Substitutions in a minibinder against the digoxigenin ferredoxin subunit

The target was the digoxigenin ferredoxin subunit from Planctomycetota.

Target sequence: MEFQTVAKVGDIPEGEGRCFPVSGTMVGLFLHNGEYFAINDFCPHMGASLSESPVAEDGSVMCSWHAWCFSIKDGTWLDNSKSGIKTPTYDVRVEGNEIQVAVPPPDTPKSTDSESADPTNADPEKAGEPDETPPERDSP

Starting binder: PESAMIEFRLAMFKKLPPEEKIEVYYKIRSRIEEIIKRNGGNLSPKQRRWIERNERWLERIEEVLKESQ

Here is the predicted structure of the unmutated complex.
């Protein structure tokens, strides 16, 4: 539930979207009339990417497989709002030059239980760790 | 490849009820017209690609609609 920087101001042109992975979720981030909005990037019908669509004047985007339109503001499926079908939306804020999104972690079903992992040969000599970590060198 | 995706997309479109096929066509056409009008013809490269892809898609589904006539 913490805000994470996904882009800088200027990275997303007006009327467009871009997708970003945030906490295990693909998020579509859009700019409409000077405001940023974030929704789940997958159309709930067929899973197509909503960030590929331009934003229309009313703040909607279209999945063109079956022409489903969704509000980027509240996620409502505009073609049948009483269906209860919505795409999730996420909080967005701008901090300085950074666009930040807050996504709750999904329910994570896999603690890959290693509860019965065989103890690899318990070597009692592993008291110290004389290992060297490489220095950070990742600045080309 | 693109042609395999287009064929799968067509197969899914063909399964729609006839009224929904027509509705999909006109919704997409209306959205394309709106995006062009709203931007006064000053489309970004991404908007142009989206429109071009969907104009080609409309041509494909128009043929399906004509064959159903």
């Amino acid at each position: 539930m913490e805000f994470q920087t996904v882009a800088k101001v200027g990275d997303i042109p007006e009327g467009e979207g871009r997708c970003f992975p945030v906490s295990g979720t693909m998020v579509g981030l859009f700019l409409h009339n000077g405001e940023y909005f974030a929704i789940n990037d997958f159309c709930p019908h067929m899973g197509a990417s909503l960030s590929e669509s331009p934003v229309a004047e009313d703040g909607s985007v279209m999945c063109s497989w079956h022409a489903w339109c969704f509000s980027i503001k509240d996620g409502t499926w505009l073609d049948n709002s009483k269906s209860g079908i919505k795409t999730p939306t996420y909080d967005v804020r701008v901090e300085g030059n950074e666009i930040q999104v807050a996504v709750p972690p999904p329910d994570t079903p896999k603690s890959t239980d290693s509860e019965s992992a065989d103890p690899t040969n318990a070597d009692p000599e592993k008291a110290g760790e004389p290992d060297e970590t490489p220095p950070e060198r990742d600045s080309p | 490849p693109e042609s395999a995706m287009i064929e799968f997309r067509l197969a899914m479109f063909k399964k729609l009820p006839p009224e929904e096929k027509i509705e999909v066509y006109y919704k997409i056409r209306s959205r394309i017209e709106e995006i062009i009008k709203r931007n006064g013809g000053n489309l970004s490269p991404k908007q142009r690609r989206w429109i071009e892809r969907n104009e080609r898609w409309l041509e494909r589904i128009e043929e399906v609609l004509k064959e159903s006539q």

All structures and binding effects described here came from computation, not from measurement.

Step 1. With I28->Y + K46->R + R53->E, predicted binding got worse, and the starting binder remained the template, the design on which the next step was built. Y28 added hydrogen bonds to the target backbone, and R46 formed a salt bridge with target E52. However, position 53 lost its own bridge to that glutamate, and binder L16 and V24 left target H66. Placing an acid near another acid may have contributed, although no substitution was tested alone.

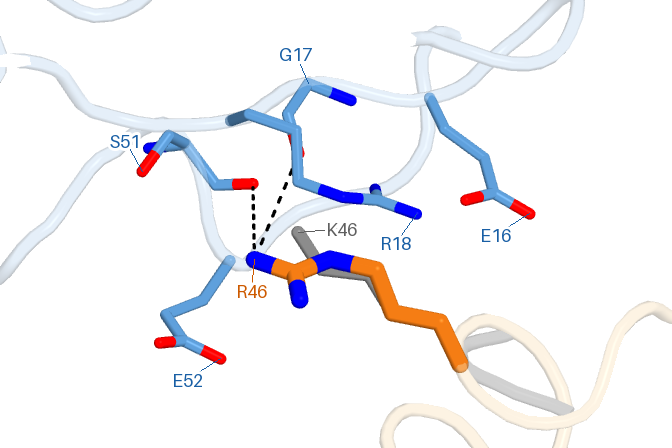
K46->R beside target G17, R18, S51 and E52, with the old side chain gray, the new one orange and target residues blue. These views use one predicted model apiece and draw its polar contacts as dashes; the discussion ignores those that don't recur across predictions.

Step 2. The R9->L + E34->G + S44->F variant was predicted to engage the target less strongly than the template did, and was set aside. The original side chains had hydrogen-bonded to target S64, the E57 backbone and E16, respectively. L9 and F44 offered only nonpolar contact in exchange, and G34 made no lasting contact. The lost bonds probably mattered, and glycine may also have loosened the second helix.

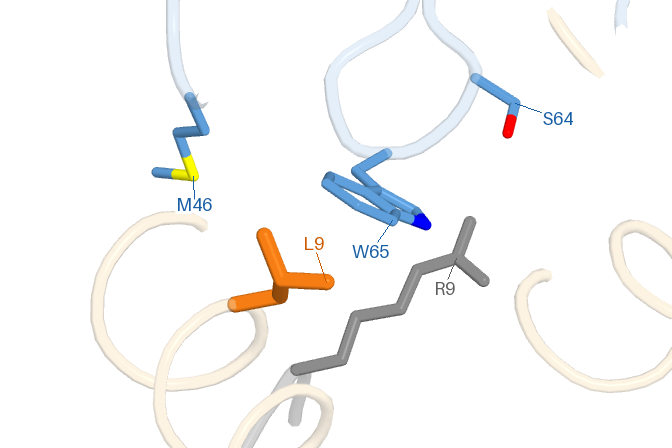
R9->L with target M46, S64 and W65.

Step 3. Variant S3->A + I28->V + E34->R was predicted to be roughly affinity-preserving, so the template stayed. R34 traded a backbone hydrogen bond for salt bridges with target E57 and D58. Meanwhile the shorter V28 only grazed the target, and binder R9 and N54 each lost a hydrogen bond to target S64. Position 3 lay outside the interface. Gains and losses may have cancelled.

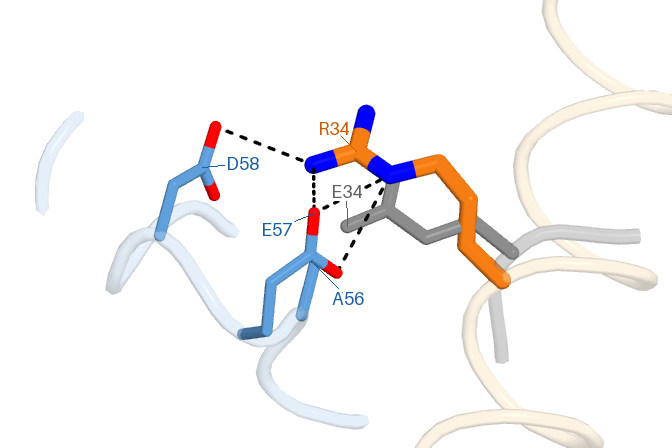
E34->R with target A56, E57 and D58.

Step 4. For R31->F + E34->R, the model expected binding to rise, and this variant became the template. In the second helix, R31 had touched target A56 and M62 and hydrogen-bonded to S60. F31 instead lay against target A56, S60, V61, M62 and C69, a largely nonpolar patch suited to an aromatic ring. R34 again bridged the acidic pair, and binder R38 gained hydrogen bonds. Both replacements plausibly matched their surroundings better, though their shares were not separated.

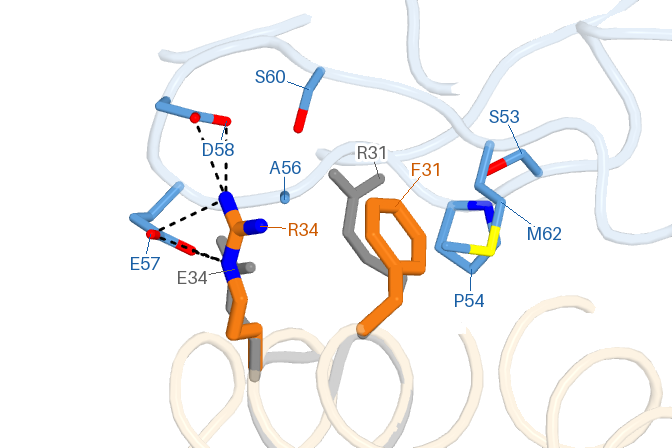
R31->F + E34->R with target A56, E57, D58 and M62, the old binder laid onto the new pose.

Step 5. When it came to N39->Y + S44->T + S68->E, predicted binding got better, and all three were carried forward. N39 had lacked a stable partner, whereas Y39 reached target G15 and hydrogen-bonded to the V55 backbone. In the binder's loop, T44 kept serine's hydrogen bond to target E16 and added packing, presumably through its methyl group. Position 68 stayed clear of the target. The additions apparently outweighed several hydrogen bonds lost by binder R38.

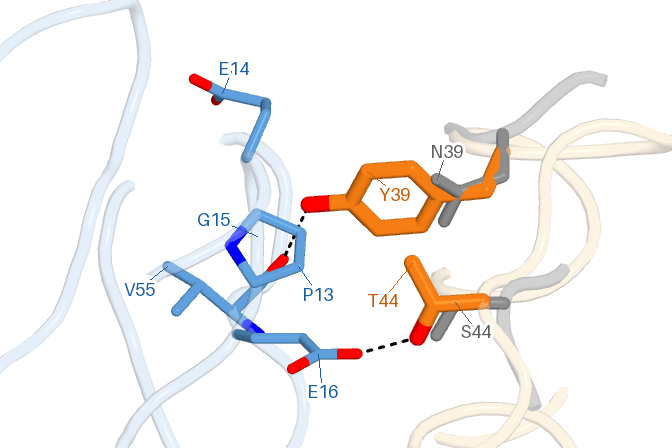
N39->Y + S44->T with target G15, E16 and V55.

Step 6. The F31->E + K46->T variant engaged the target far less strongly than the template in the model, and was dropped. E31 retained only target M62 from the ring's patch. T46 bonded to target E16 but gave up lysine's hydrogen bonds to the G17 and S51 backbone, and binder R34 lost both salt bridges. A charge on a nonpolar surface and a shorter reach at 46 were both likely costs.

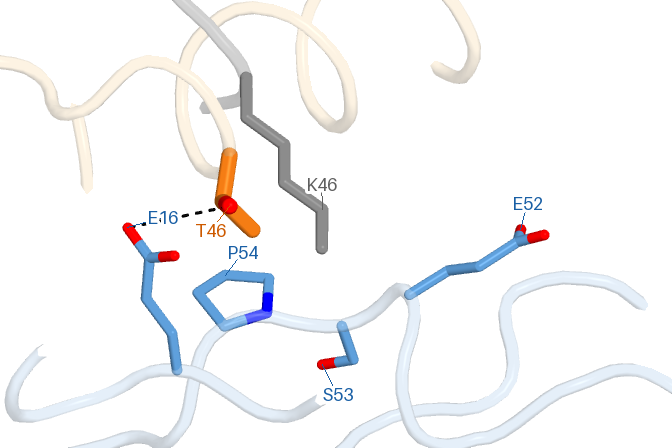
K46->T with target E16, E52 and P54, the old binder laid onto the new pose.

Step 7. Variant M5->I + F13->Y + R34->Y was computed to be affinity-lowering and was not kept. In the first helix, I5 scarcely reached target W65, where methionine had rested, and Y13 lost a faint contact with target H66. Y34 had no lasting partner. Removing the positive charge beside target E57 and D58 seemed the clearest chemical loss.

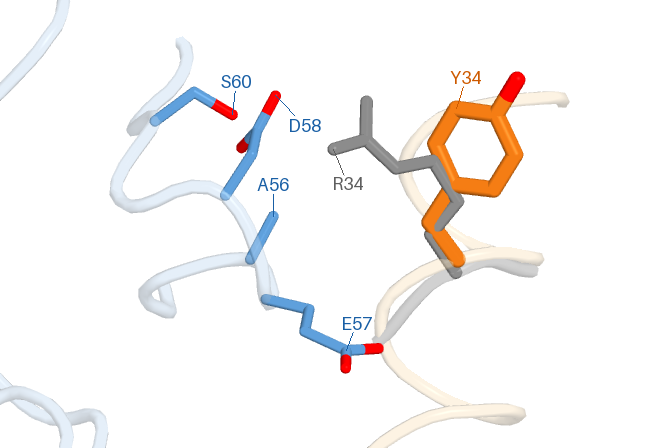
R34->Y with target A56, E57, D58 and S60.

Step 8. For V24->T + F31->L, binding was expected to fall sharply, and the template stood. T24 left target H66 and merely brushed A67, while L31 touched only target M62. Binder R9 and N54 also lost hydrogen bonds to target S64. Leucine's poor coverage suggested that the patch needed the breadth of a ring as well as nonpolar character.

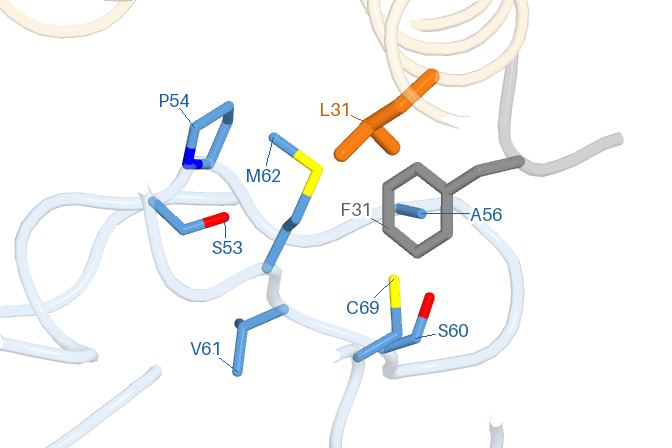
F31->L with target A56, S60, V61, M62 and C69.

Step 9. With I28->Y + T44->R, modelled binding got much worse, and neither was retained. Y28 added hydrogen bonds to the target backbone at S64, W65 and H66, yet binder R9 lost a bond and binder V24 its packing in that same region. R44 lay against target P13 and E16 without threonine's hydrogen bond. As in step 1, the bulky tyrosine may have gained contacts at its neighbours' expense.

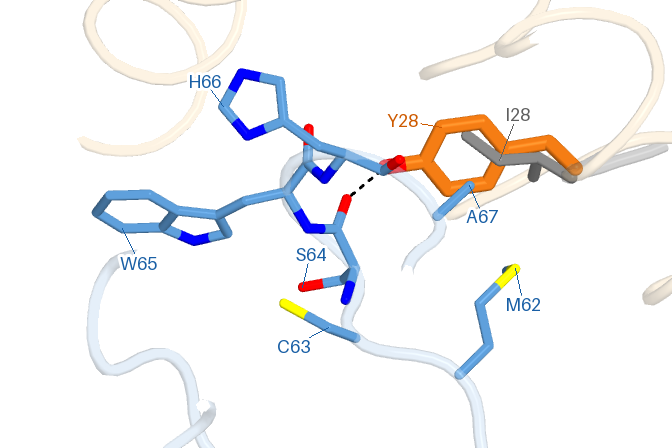
I28->Y with target M62, S64, W65, H66 and A67.

Step 10. The R9->T + F13->L + F31->D variant was predicted to engage the target far more weakly than the template, and was discarded. It could not be placed reliably on the target, so its new contacts were unknown. It had removed both the arginine bonded to target S64 and the ring on the nonpolar patch, where aspartate would probably be costly to bury.

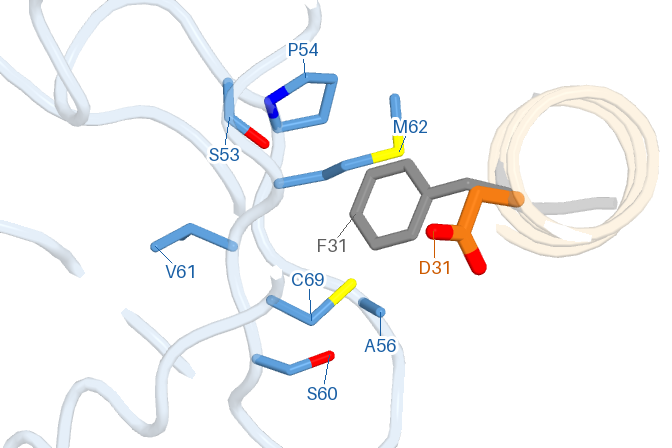
F31->D with target A56, V61, M62 and C69.

Step 11. Variant F31->Y + R34->N + R38->H was modelled as affinity-lowering, leaving the template unchanged. Y31 preserved most of the ring's packing and added hydrogen bonds to target S53 and nearby backbone. However, N34 lost the bridges to target E57 and D58, and H38 lost the bridge to target E14 and the hydrogen bond to N33. Removing two positive charges from this acidic region may have explained the decline, so tyrosine's own effect remained uncertain.

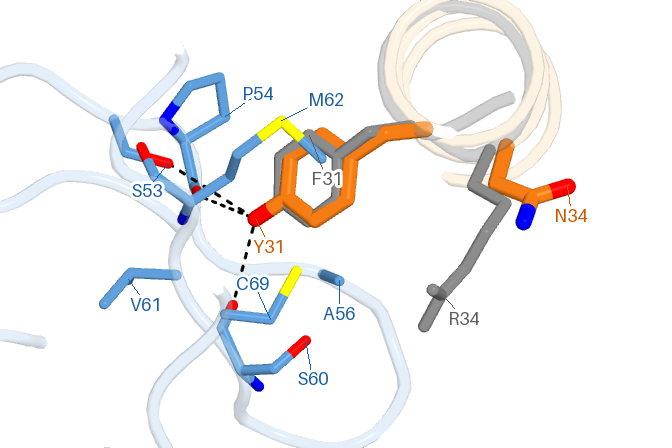
F31->Y + R34->N with target S53, P54, S60 and M62.

Step 12. For K27->P + I28->V, the model expected binding to fall, and the pair was rejected. P27 still touched target A67 but could not replace lysine's salt bridge to target D79. V28 kept isoleucine's partners and added target A67. Proline, which lacks a backbone amide hydrogen, may also have disturbed the second helix.

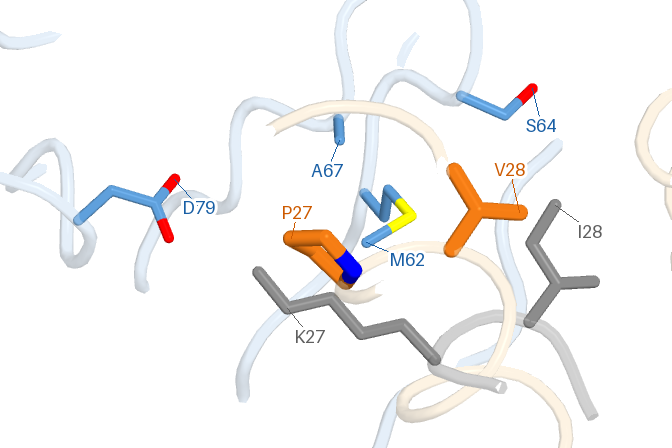
K27->P + I28->V with target M62, S64, A67 and D79.

Step 13. When it came to I35->W + K46->Y, predicted binding got far worse, and the template was kept. I35 had fitted against target P54 and A56, and K46 had bonded to the target backbone. The larger rings may not have fitted, but no dependable bound arrangement emerged to test that explanation.

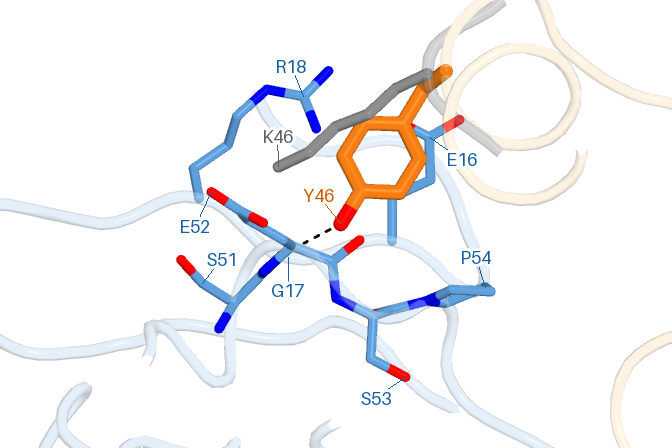
K46->Y with target E16, G17, S51 and E52.

Step 14. The R9->I + I35->F + N54->S variant was computed to engage the target much less strongly than the template, and went no further. I9 still touched target W65 but made no hydrogen bonds to S64. F35 kept target P54 and lost A56, while S54 preserved the bond to target S64. Binder M5, F8 and L16 lost their contacts with target W65 or H66, suggesting that R9 had helped to seat the first helix.

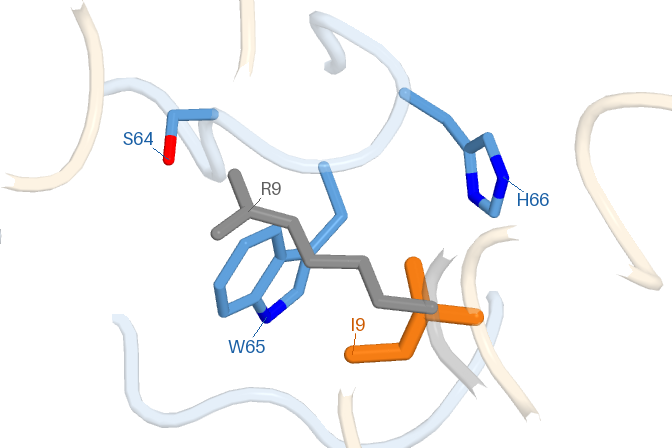
R9->I with target S64, W65 and H66.

Step 15. Variant P1->S + M12->E + E63->A was predicted to be affinity-enhancing and became the template. E12, in the first helix, rested against target M46 just as methionine had. Positions 1 and 63 had no lasting contact with the target before or after. The contacts did not explain this gain.

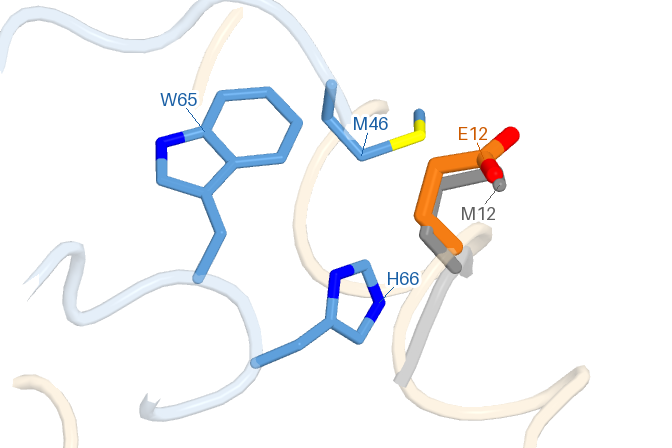
M12->E with target M46, W65 and H66.

Step 16. For R34->F + K46->E, binding was expected to fall steeply, and neither was adopted. F34 lost both salt bridges and found no new partner. E46 kept only a contact with target E16, losing the backbone bonds to target G17 and S51. The reversed charge was probably also repelled by target E16 and E52.

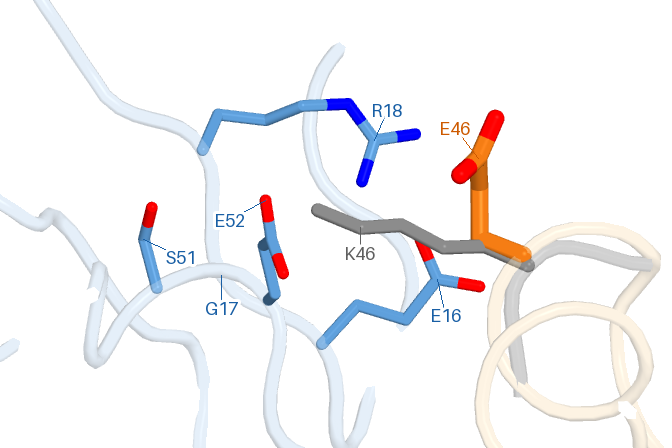
K46->E with target E16, G17, R18, S51 and E52.

Step 17. With R34->Y + Y39->W + Q47->L, computed binding got worse, and the template stayed. Y34 leaned on target A56 and E57 without salt bridges. W39 moved to target E14 and lost the bond to the V55 backbone, while L47 kept glutamine's packing but not its bond to the target G15 backbone. The binder also shifted on the target, perhaps because these polar links had helped to position it.

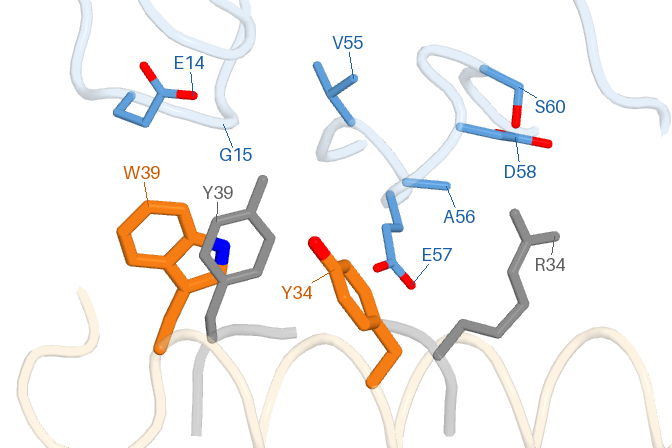
R34->Y + Y39->W with target E14, G15, V55, E57 and D58.

The best design was the template from step 15, which was predicted to bind far better than the starting binder. It carried P1->S + M12->E + R31->F + E34->R + N39->Y + S44->T + E63->A + S68->E.

Final binder: SESAMIEFRLAEFKKLPPEEKIEVYYKIRSFIERIIKRYGGNLTPKQRRWIERNERWLERIEAVLKEEQ

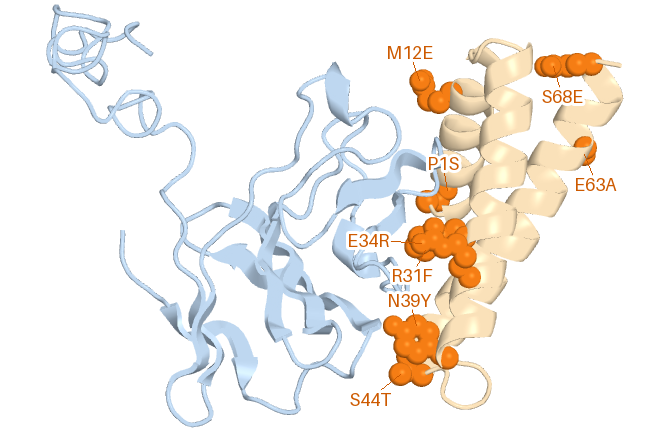
The final complex, with the target pale blue, the binder pale orange and side chains that differ from the start as orange spheres.

Overall, the predictions favored a nonpolar centre flanked by positive charges and hydrogen bonds. At the centre, binder F31 covered the target patch around A56, V61, M62 and C69, with isoleucines at binder positions 28 and 35 alongside. Binder K27, R34, R38 and R53 paired with target D79, E57 and D58, E14, and E52, respectively. Hydrogen bonds ran from binder R9 and N54 to target S64, from binder T44 to target E16, and from binder Y39, K46 and Q47 to the target backbone.

The predictions disfavored binders with an acid or leucine at 31, large rings at 28 or 35, proline at 27, an uncharged residue at 34, or a replacement for R9 or K46. Because every step combined substitutions, these preferences were inferences, best supported where several variants agreed.